The target was a bacterial protein from the Bacteroidota/Chlorobiota group containing DUF2190, a domain of unknown function; the sequence used may be just one domain of it. Its site combined several strands with neighbouring loops, including a stretch near the N-terminus. The binder was a nanobody. Every structure and every effect on binding described here was predicted by computation, not measured.

Target sequence: MAIPSKTFQPTLTLTIKATMDLPAYRFVDYQGKLCDDNQKALGVCVGKWSSGSYAGIIVLGTAIVEAGGTINAGDKVASDAYGRAKVATTGEVNGRALNSANIGEFVRILLVP

Starting nanobody: QVQLVESGGGLVQAGGSLRLSCGASGTTSSIYYMGWYRQASGKQRELVASINDDGIANYADSVKGRFTISRDNAKNTVYLQMNSLKPEDTAVYYCKAITVSGQRIDDYWGQGTQVTVSS

This is the structural model for those sequences.
Amino acid sequence: MAIPSKTFQPTLTLTIKATMDLPAYRFVDYQGKLCDDNQKALGVCVGKWSSGSYAGIIVLGTAIVEAGGTINAGDKVASDAYGRAKVATTGEVNGRALNSANIGEFVRILLVP
Amino acid sequence: QVQLVESGGGLVQAGGSLRLSCGASGTTSSIYYMGWYRQASGKQRELVASINDDGIANYADSVKGRFTISRDNAKNTVYLQMNSLKPEDTAVYYCKAITVSGQRIDDYWGQGTQVTVSS
Repeated sequence: MAIPSKTFQPTLTLTIKATMDLPAYRFVDYQGKLCDDNQKALGVCVGKWSSGSYAGIIVLGTAIVEAGGTINAGDKVASDAYGRAKVATTGEVNGRALNSANIGEFVRILLVP
Repeated sequence: QVQLVESGGGLVQAGGSLRLSCGASGTTSSIYYMGWYRQASGKQRELVASINDDGIANYADSVKGRFTISRDNAKNTVYLQMNSLKPEDTAVYYCKAITVSGQRIDDYWGQGTQVTVSS
């Protein structure tokens, strides 16, 4: 039996209406759209959702987000313009990175409301 | 359990081309991410190119315009077309896959294939 490399553990998932097509593993805002640069996320979608559907959004616990740049474990994490994880410099912090990642890889995020 | 097998490495003169392939087998899990990394002797492993299951690619600055990543999702295979090779591209090239199954994320690495670019 293989031992997984990492897991994510949602503790609360909300349903909101997607107001655009949502790619998997991205930050989603309070209006059901992909987060813009430095925008505070409601949470993370784990699947793809079509515009108009009711998306499951992880709002508490840990989630996996596609990295939009280089991230190191422990970094404060914000959204880039495409809802990917980046190192926070200014603006809203959506969580803390639990692993290091290169662009396109996954970073596990401890979500911060 | 995913097994990754790289092929296509070898010795080539500067200015030449090689095409690397990496086939993934051994799982029914969705393969979200496939990528190529390289490690030159005495250096850290670095990302060369990656592609997700939607076909969105990323490239290291040092290879943009010269290397092209592509994938065939039906075959769970990723390719790296390397053109205009330079001696500094000499490295062991590794394939990486990231799978998602429910709440599990697993990273898999190939054994690597040597690429040597002679002047």

Residues are numbered sequentially along each chain, without an antibody numbering scheme. At the start, the nanobody's CDR1 lay against target Tyr25, Gly104, Glu105 and Phe106, while CDR2 reached target Lys48 and Ile103. CDR3 spanned target Glu105, Phe106, Ile64, Lys6 and Phe8. Each round mutated the running best and was compared with it.

## Round 1: Asn58 and Arg104

Binder asparagine 58 was mutated to tyrosine, and arginine 104 to tyrosine. Asn58, in CDR2, had rested on target Ile103, while Arg104, in CDR3, only grazed target Lys6 and Thr7.

The pair outperformed the start in silico and became the running best. Tyr58 still met target Ile103, Tyr104 settled against target Thr7, and binder Asn52 gained a hydrogen bond to target Glu66. Broad aromatic rings plausibly covered these surfaces better, though neither mutation could be credited alone.

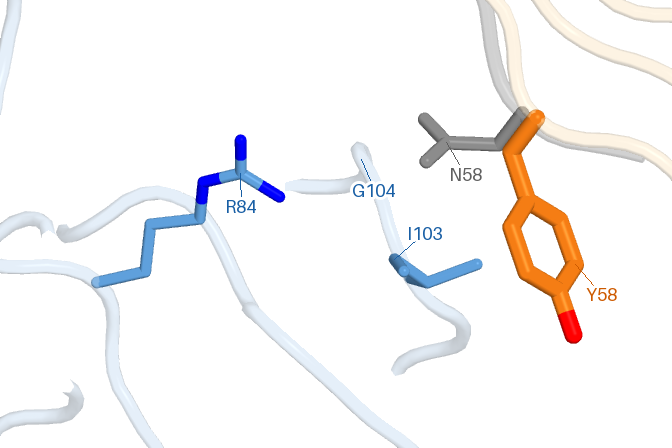
Asparagine 58 to tyrosine near target Arg84, Ile103 and Gly104, with the old side chain gray, the new one orange and target residues blue. Throughout, dashed lines are the polar contacts of just the one model drawn; only those that persist from model to model count as bonds in the text.

## Round 2: Tyr33 and Gln103

Binder tyrosine 33 was changed to isoleucine, and glutamine 103 to glutamate. Tyr33, in CDR1, had covered target Gly104 and Glu105. Gln103, in CDR3, lay against target Phe8 and Pro10 and formed a backbone hydrogen bond with that Phe8.

A large predicted loss followed, and both were discarded. The design could not be placed reliably on the target, so there were no contacts to show which mutation was responsible.

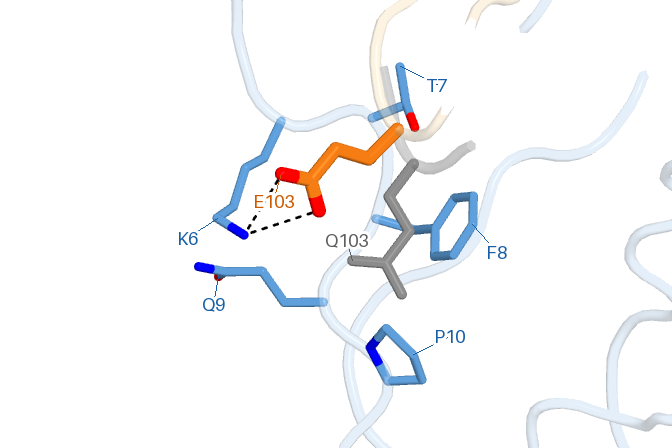
Glutamine 103 to glutamate, with target residues Lys6 through Pro10.

## Round 3: Ile105

Binder isoleucine 105, in CDR3, was mutated to leucine. It had paired its backbone with that of target Lys6 and nestled against target Lys6, Thr7, Phe8 and Ile64.

Leucine underperformed badly in silico and was dropped. It touched only target Ile64 and Phe106, and the backbone bonds from binder positions 103 and 105 disappeared. Moving the side chain's branch point apparently pulled CDR3 off the target's N-terminal stretch, showing how much shape can matter between isomers.

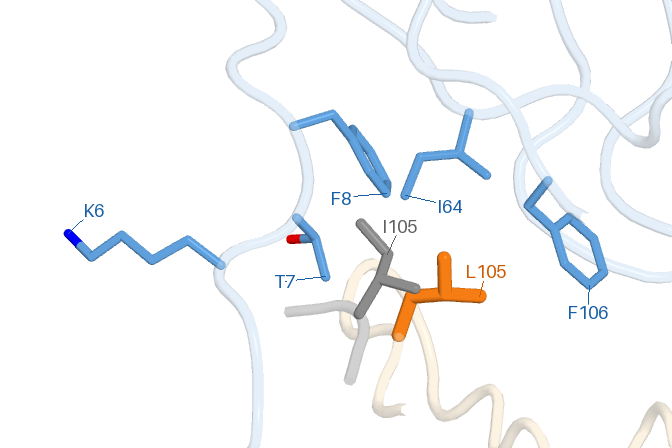
Isoleucine 105 to leucine, with target Lys6, Thr7, Phe8, Ile64 and Phe106.

## Round 4: Ile105

Next came binder isoleucine 105 to tyrosine, again replacing the residue that lay against target Lys6, Thr7, Phe8 and Ile64.

This gave a predicted gain and was carried forward. Tyr105 preserved those contacts and the backbone bond. Binder Gln103 added a backbone hydrogen bond to target Thr7, and binder Tyr104 reached target Ser5. The larger ring probably filled the space while seating CDR3 more snugly along the target chain.

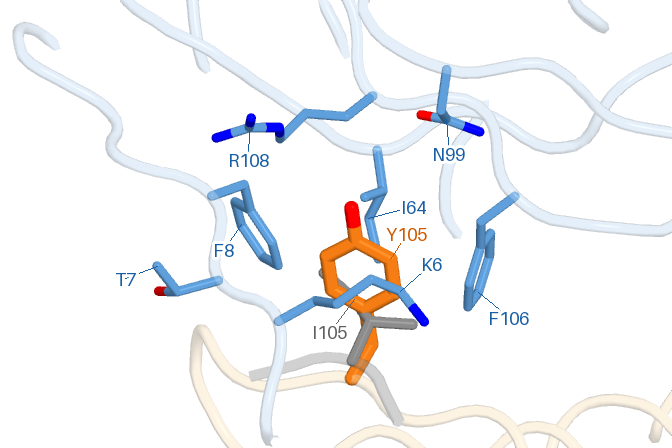
Isoleucine 105 to tyrosine, with target residues including Lys6, Phe8, Ile64 and Arg108.

## Round 5: Tyr105 and Asp106

Binder tyrosine 105 was mutated to glutamate, and aspartate 106 to leucine. Tyr105 had spanned target Lys6 to Phe8 and Ile64, and its CDR3 neighbour Asp106 had hydrogen-bonded to target Ser5.

The combination underperformed in silico and was set aside. Glu105 formed a salt bridge with target Lys6 but left target Thr7 and Phe8, while Leu106, with no polar side chain, merely brushed Ser5. The new charge pair seemingly did not repay the lost packing and hydrogen bonds.

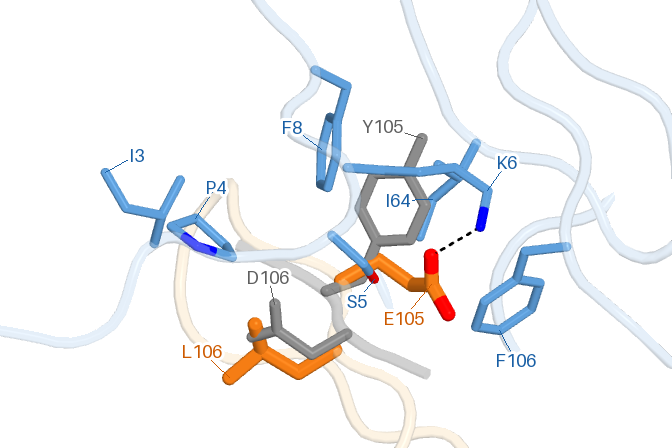
Tyrosine 105 to glutamate and aspartate 106 to leucine, with target residues including Ser5, Lys6, Phe8 and Ile64.

## Round 6: Asp54

Binder aspartate 54, a CDR2 residue salt-bridged to target Lys48, was changed to leucine.

The result was a predicted loss, so aspartate stayed. Leu54 made only glancing contact with target Pro23 and Lys48. It had likely given up a charge pair without finding a hydrophobic surface to bury.

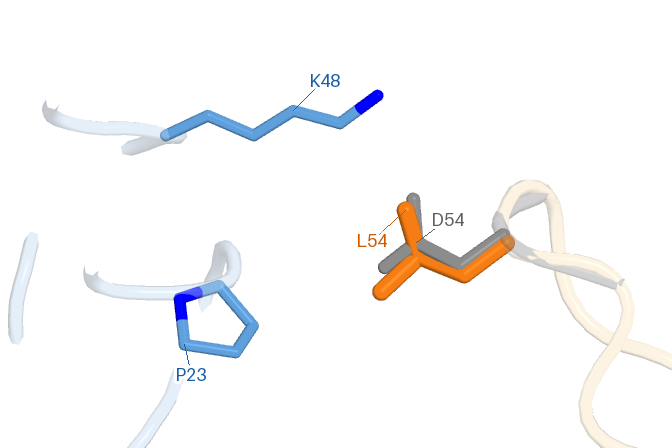
Aspartate 54 to leucine, with target Pro23 and Lys48.

## Round 7: Gly102

Binder glycine 102, in CDR3, was mutated to proline. The glycine had only skimmed target Phe8.

In silico, this underperformed by a wide margin and was rejected. Pro102 also skimmed Phe8, but neighbouring binder Gln103 lost its hydrogen bond to target Thr7 and its packing on target Phe8 and Pro10. Proline's constrained backbone probably bent the loop away from a shape that glycine allowed.

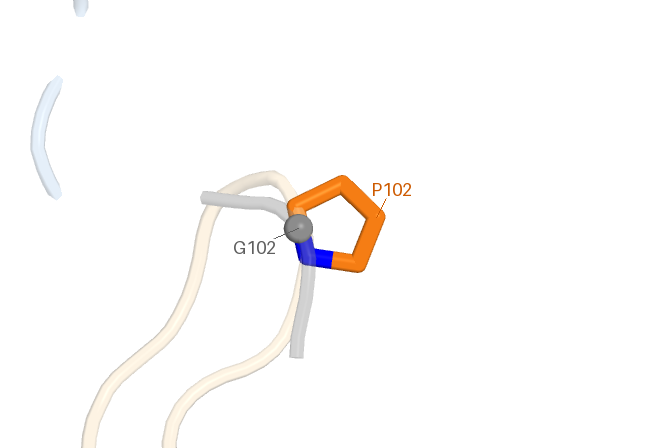
Glycine 102 to proline, with no target residue near enough to be drawn.

## Round 8: Tyr108

Binder tyrosine 108, at the end of CDR3 and in faint contact with target Ile3, was changed to methionine.

Predicted binding was essentially unchanged, and the running best stood. Met108 had no lasting contact with the target, suggesting that this position lay at the margin of the interface.

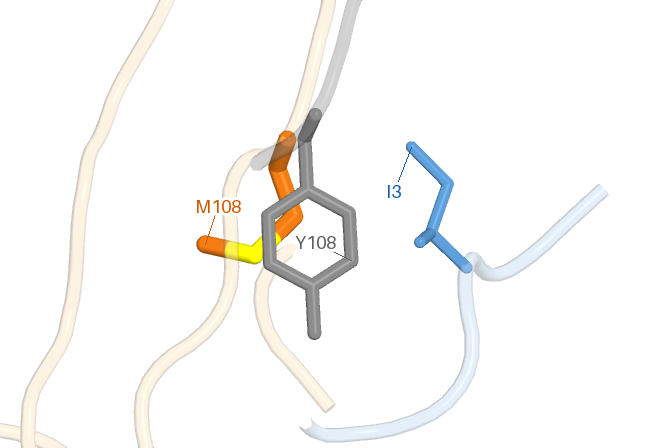
Tyrosine 108 to methionine, with target Ile3.

## Round 9: Gln103

Binder glutamine 103 to glutamate was now tried alone. The glutamine had made backbone hydrogen bonds with target Thr7 and Phe8 and leaned on Phe8 and Pro10.

The variant matched the running best in silico and was not adopted. Glu103 retained all these contacts, as might be expected of a similarly shaped residue bonding through its backbone. This cast suspicion on isoleucine 33 in round 2, although the background had since changed.

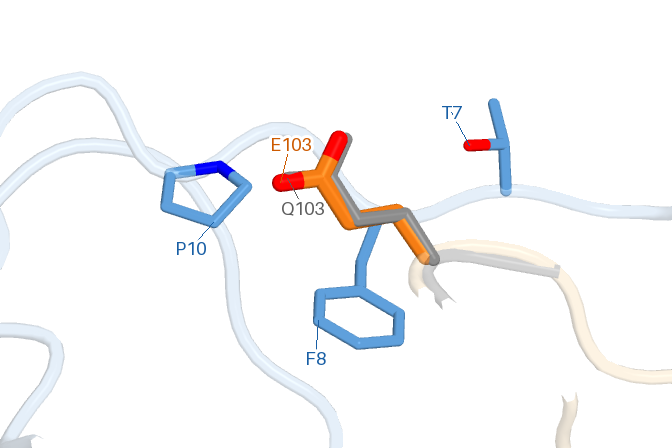
Glutamine 103 to glutamate, with target Thr7, Phe8 and Pro10.

## Round 10: Tyr33 and Asp54

Binder tyrosine 33 was mutated to aspartate, and aspartate 54 to glutamate. Tyr33 had lain over target Gly104 and Glu105, and Asp54 had paired with target Lys48.

The predicted loss was large, and neither was kept. The nanobody shifted on the target, and both new residues lacked stable contacts. Asp33 may have been repelled by target Glu105, but the two mutations were not separated.

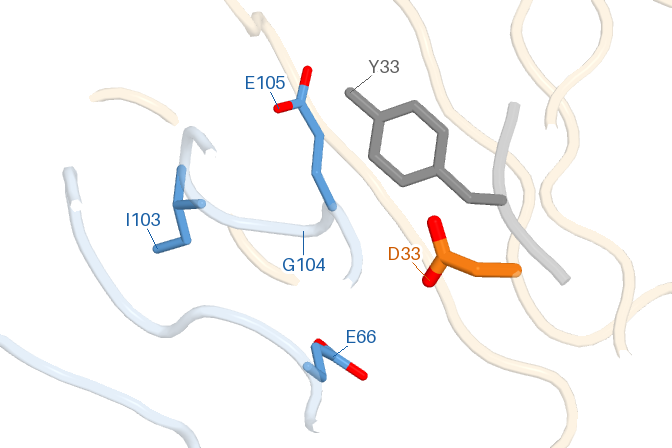
Tyrosine 33 to aspartate, with target Glu66, Ile103, Gly104 and Glu105.

## Round 11: Tyr105

Binder tyrosine 105 was changed to proline. The tyrosine had bonded to the backbone of target Lys6 and packed from there to target Phe8 and Ile64.

Proline underperformed in silico and was discarded. It contacted target Ile64 and Phe106, but the backbone bond was gone, and binder Gln103 moved off target Thr7, Phe8 and Pro10. Proline has no backbone NH to donate, which probably helped undo the pairing of the chains.

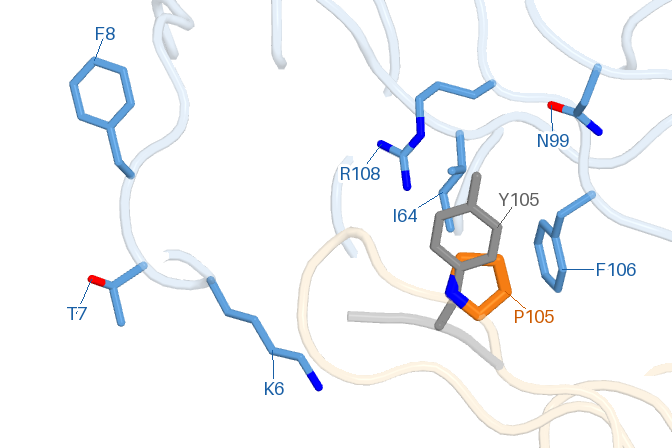
Tyrosine 105 to proline, with target residues including Lys6, Phe8, Ile64 and Phe106.

## Round 12: Asn52

Binder asparagine 52, in CDR2, was mutated to glycine. It had been hydrogen-bonded to target Glu66.

A predicted loss left the running best in place. Gly52 no longer engaged the target, and the likely cost was the neutral amide that had donated a hydrogen bond to the carboxylate.

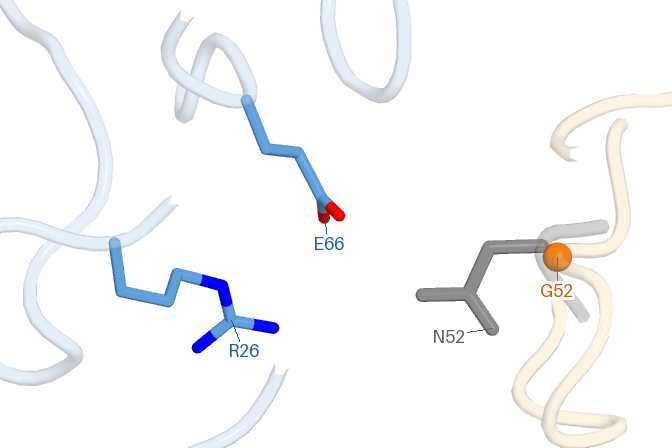
Asparagine 52 to glycine, with target Arg26 and Glu66.

## Round 13: Asp54 and Ala57

Binder aspartate 54 was mutated to glutamate, and alanine 57 to proline, both in CDR2. Asp54 had its salt bridge to target Lys48, whereas Ala57 had no regular contact.

Together they outperformed the running best in silico and replaced it. Glu54 reached target Arg26 for a different salt bridge and lay against target Pro23. Pro57 stayed clear of the target but may have stiffened the loop. Either could have contributed, and glutamate 54 had also appeared in round 10's large loss, with a different partner.

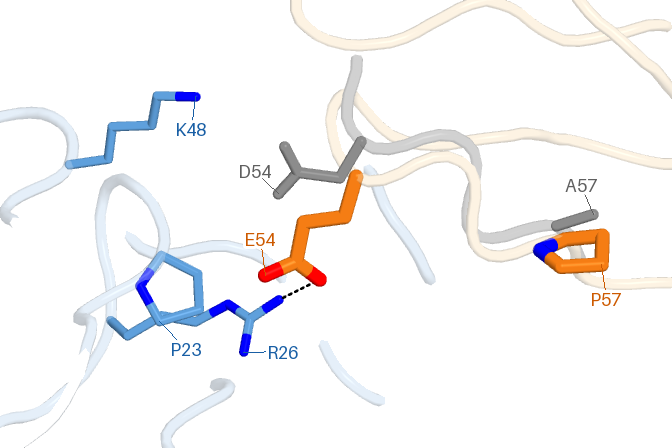
Aspartate 54 to glutamate and alanine 57 to proline, with target Pro23, Arg26 and Lys48.

## Round 14: Tyr58

Binder tyrosine 58, which rested on target Ile103, was changed to methionine.

This brought a steep predicted loss and was rejected. Met58 still touched target Ile103, but binder Asn52 lost its bond to target Glu66, and binder Glu54 its bridge to target Arg26. The rigid ring may have positioned CDR2 in a way that flexible methionine could not.

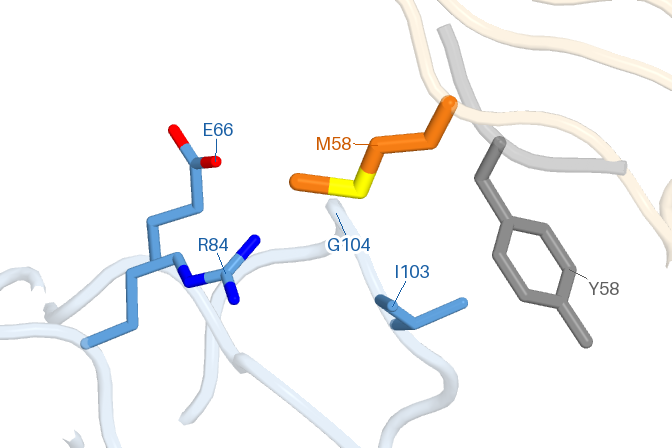
Tyrosine 58 to methionine, with target Glu66, Arg84, Ile103 and Gly104.

## Round 15: Tyr33 and Lys96

Binder tyrosine 33 was mutated to serine, and lysine 96 to tyrosine. Tyr33 had covered target Gly104 and Glu105, while Lys96, at the base of CDR3, formed a salt bridge with that Glu105.

There was no clear predicted gain or loss, and the pair was not carried forward. Both new residues touched the target only lightly, while binder Tyr32 and Tyr37 gained hydrogen bonds to target Glu66 and Asn102, respectively. These may have compensated, or the new ring may have filled room left by the old one.

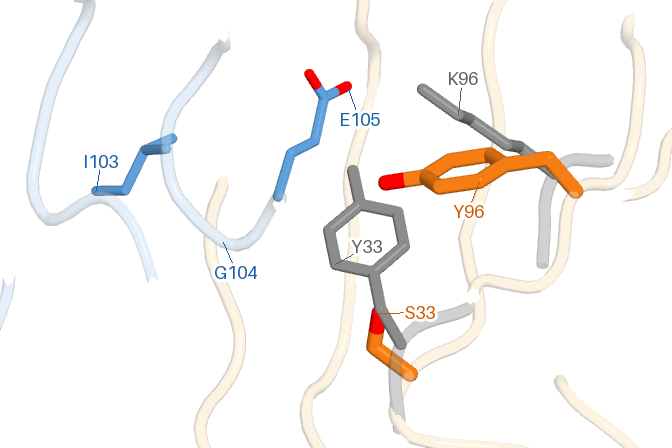
Tyrosine 33 to serine and lysine 96 to tyrosine, with target Ile103, Gly104 and Glu105.

## Round 16: Tyr105

Binder tyrosine 105 was changed to serine, removing the ring that lay against target Lys6, Thr7, Phe8 and Ile64.

Serine heavily underperformed in silico, so tyrosine remained. The backbone bond to target Lys6 survived, but the packing vanished. Backbone pairing thus seemed insufficient without a side chain to fill the space.

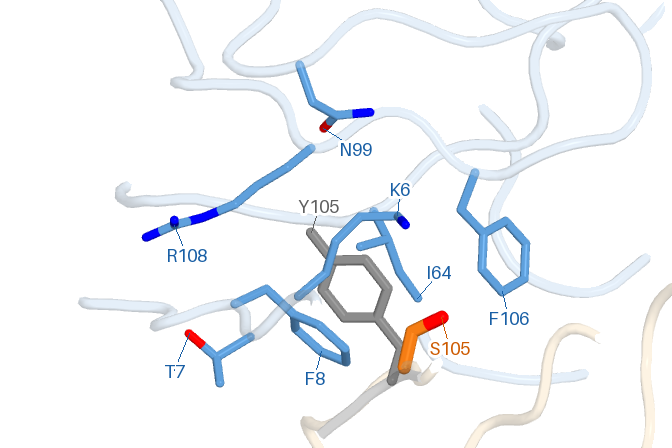
Tyrosine 105 to serine, with target residues including Lys6, Thr7, Phe8 and Ile64.

## Round 17: Ser30

Binder serine 30, a CDR1 residue with no persistent target contact, was mutated to glycine.

A predicted gain made this the running best. Gly30 did not engage the target either, though binder Tyr105 now reached target Arg108 and binder Asp53 no longer sat close to the like-charged target Glu66. Added loop flexibility may have helped, but the contacts offered no direct explanation.

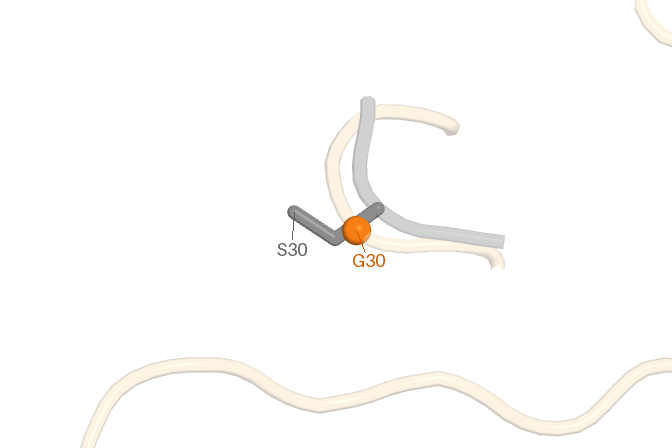
Serine 30 to glycine, with no target residue within drawing distance.

## Round 18: Asn52

Binder asparagine 52 was changed to glutamate. It had both touched and hydrogen-bonded to target Glu66.

The mutant fell to a large predicted loss and was dropped. Glu52 formed a salt bridge with target Arg26, but binder Glu54 lost its own, and the new carboxylate sat beside target Glu66. In effect, a hydrogen bond appeared to have been traded for repulsion.

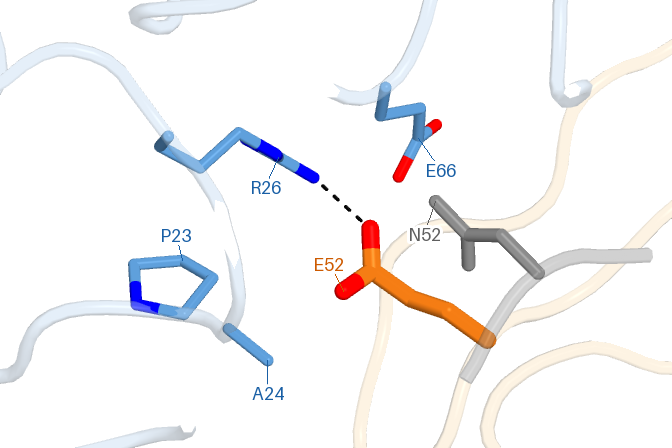
Asparagine 52 to glutamate, with target Pro23, Ala24, Arg26 and Glu66.

## Round 19: Lys96

Binder lysine 96, salt-bridged to target Glu105, was mutated to asparagine.

It greatly underperformed in silico and was not kept. Asn96 fell out of contact, and binder Asn52 lost its bond to target Glu66. Since round 15 had tolerated tyrosine here alongside serine 33, the likely problem was losing both charge and reach with nothing to compensate.

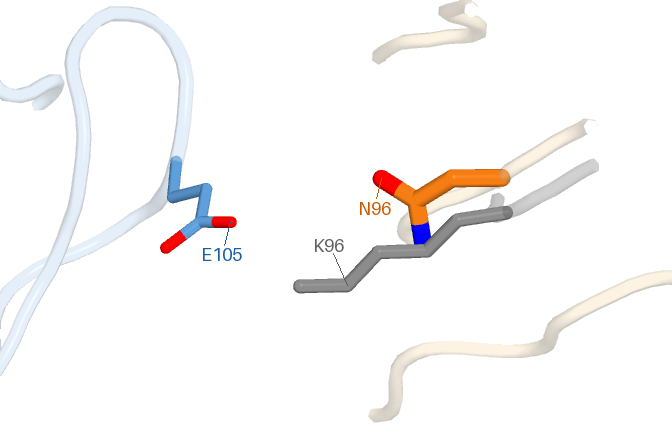
Lysine 96 to asparagine, with target Glu105.

## The best design

The overall best came from round 17. It far outperformed the start in silico, with a confidently modelled interface, and carried the new binder residues Gly30, Glu54, Pro57, Tyr58, Tyr104 and Tyr105.

Final nanobody: QVQLVESGGGLVQAGGSLRLSCGASGTTSGIYYMGWYRQASGKQRELVASINDEGIPYYADSVKGRFTISRDNAKNTVYLQMNSLKPEDTAVYYCKAITVSGQYYDDYWGQGTQVTVSS

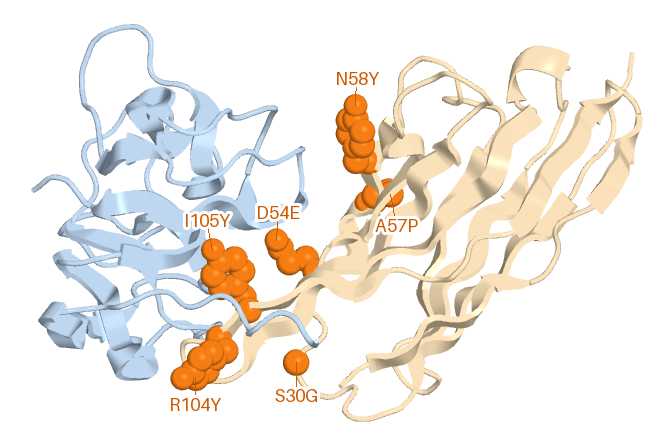
The final complex, with the target pale blue, the binder pale orange and side chains that differ from the start as orange spheres.

The predictions favored a CDR3 paired backbone to backbone with target Lys6 and Phe8 through binder positions 105 and 103. Position 105 did best with tyrosine, packed among target Lys6, Thr7, Phe8, Ile64 and Arg108, while position 103 accepted glutamine or glutamate. Around them, binder Tyr104 lay on target Ser5 and Thr7, and binder Asp106 and Asp107 gave polar partners to target Ser5 and Lys6. Binder Tyr32, Ile98 and Val100 covered target Phe106, though they were never varied.

In CDR2, the predictions favored a neutral hydrogen-bond donor at 52 for target Glu66, an acid at 54 for target Arg26 or Lys48, and an aromatic ring at 58 over target Ile103. Target Glu105 was well served by binder Tyr33, Tyr37 and Lys96, although serine 33 with tyrosine 96 did about as well.

They disfavored acids at binder positions 52 and, less certainly, 33, which faced target glutamates. Also to be avoided were proline at 102 or 105, leucine or serine at 105, and asparagine at 96. Across the interface, a new salt bridge did not bring a predicted gain when it displaced good packing or set like charges side by side.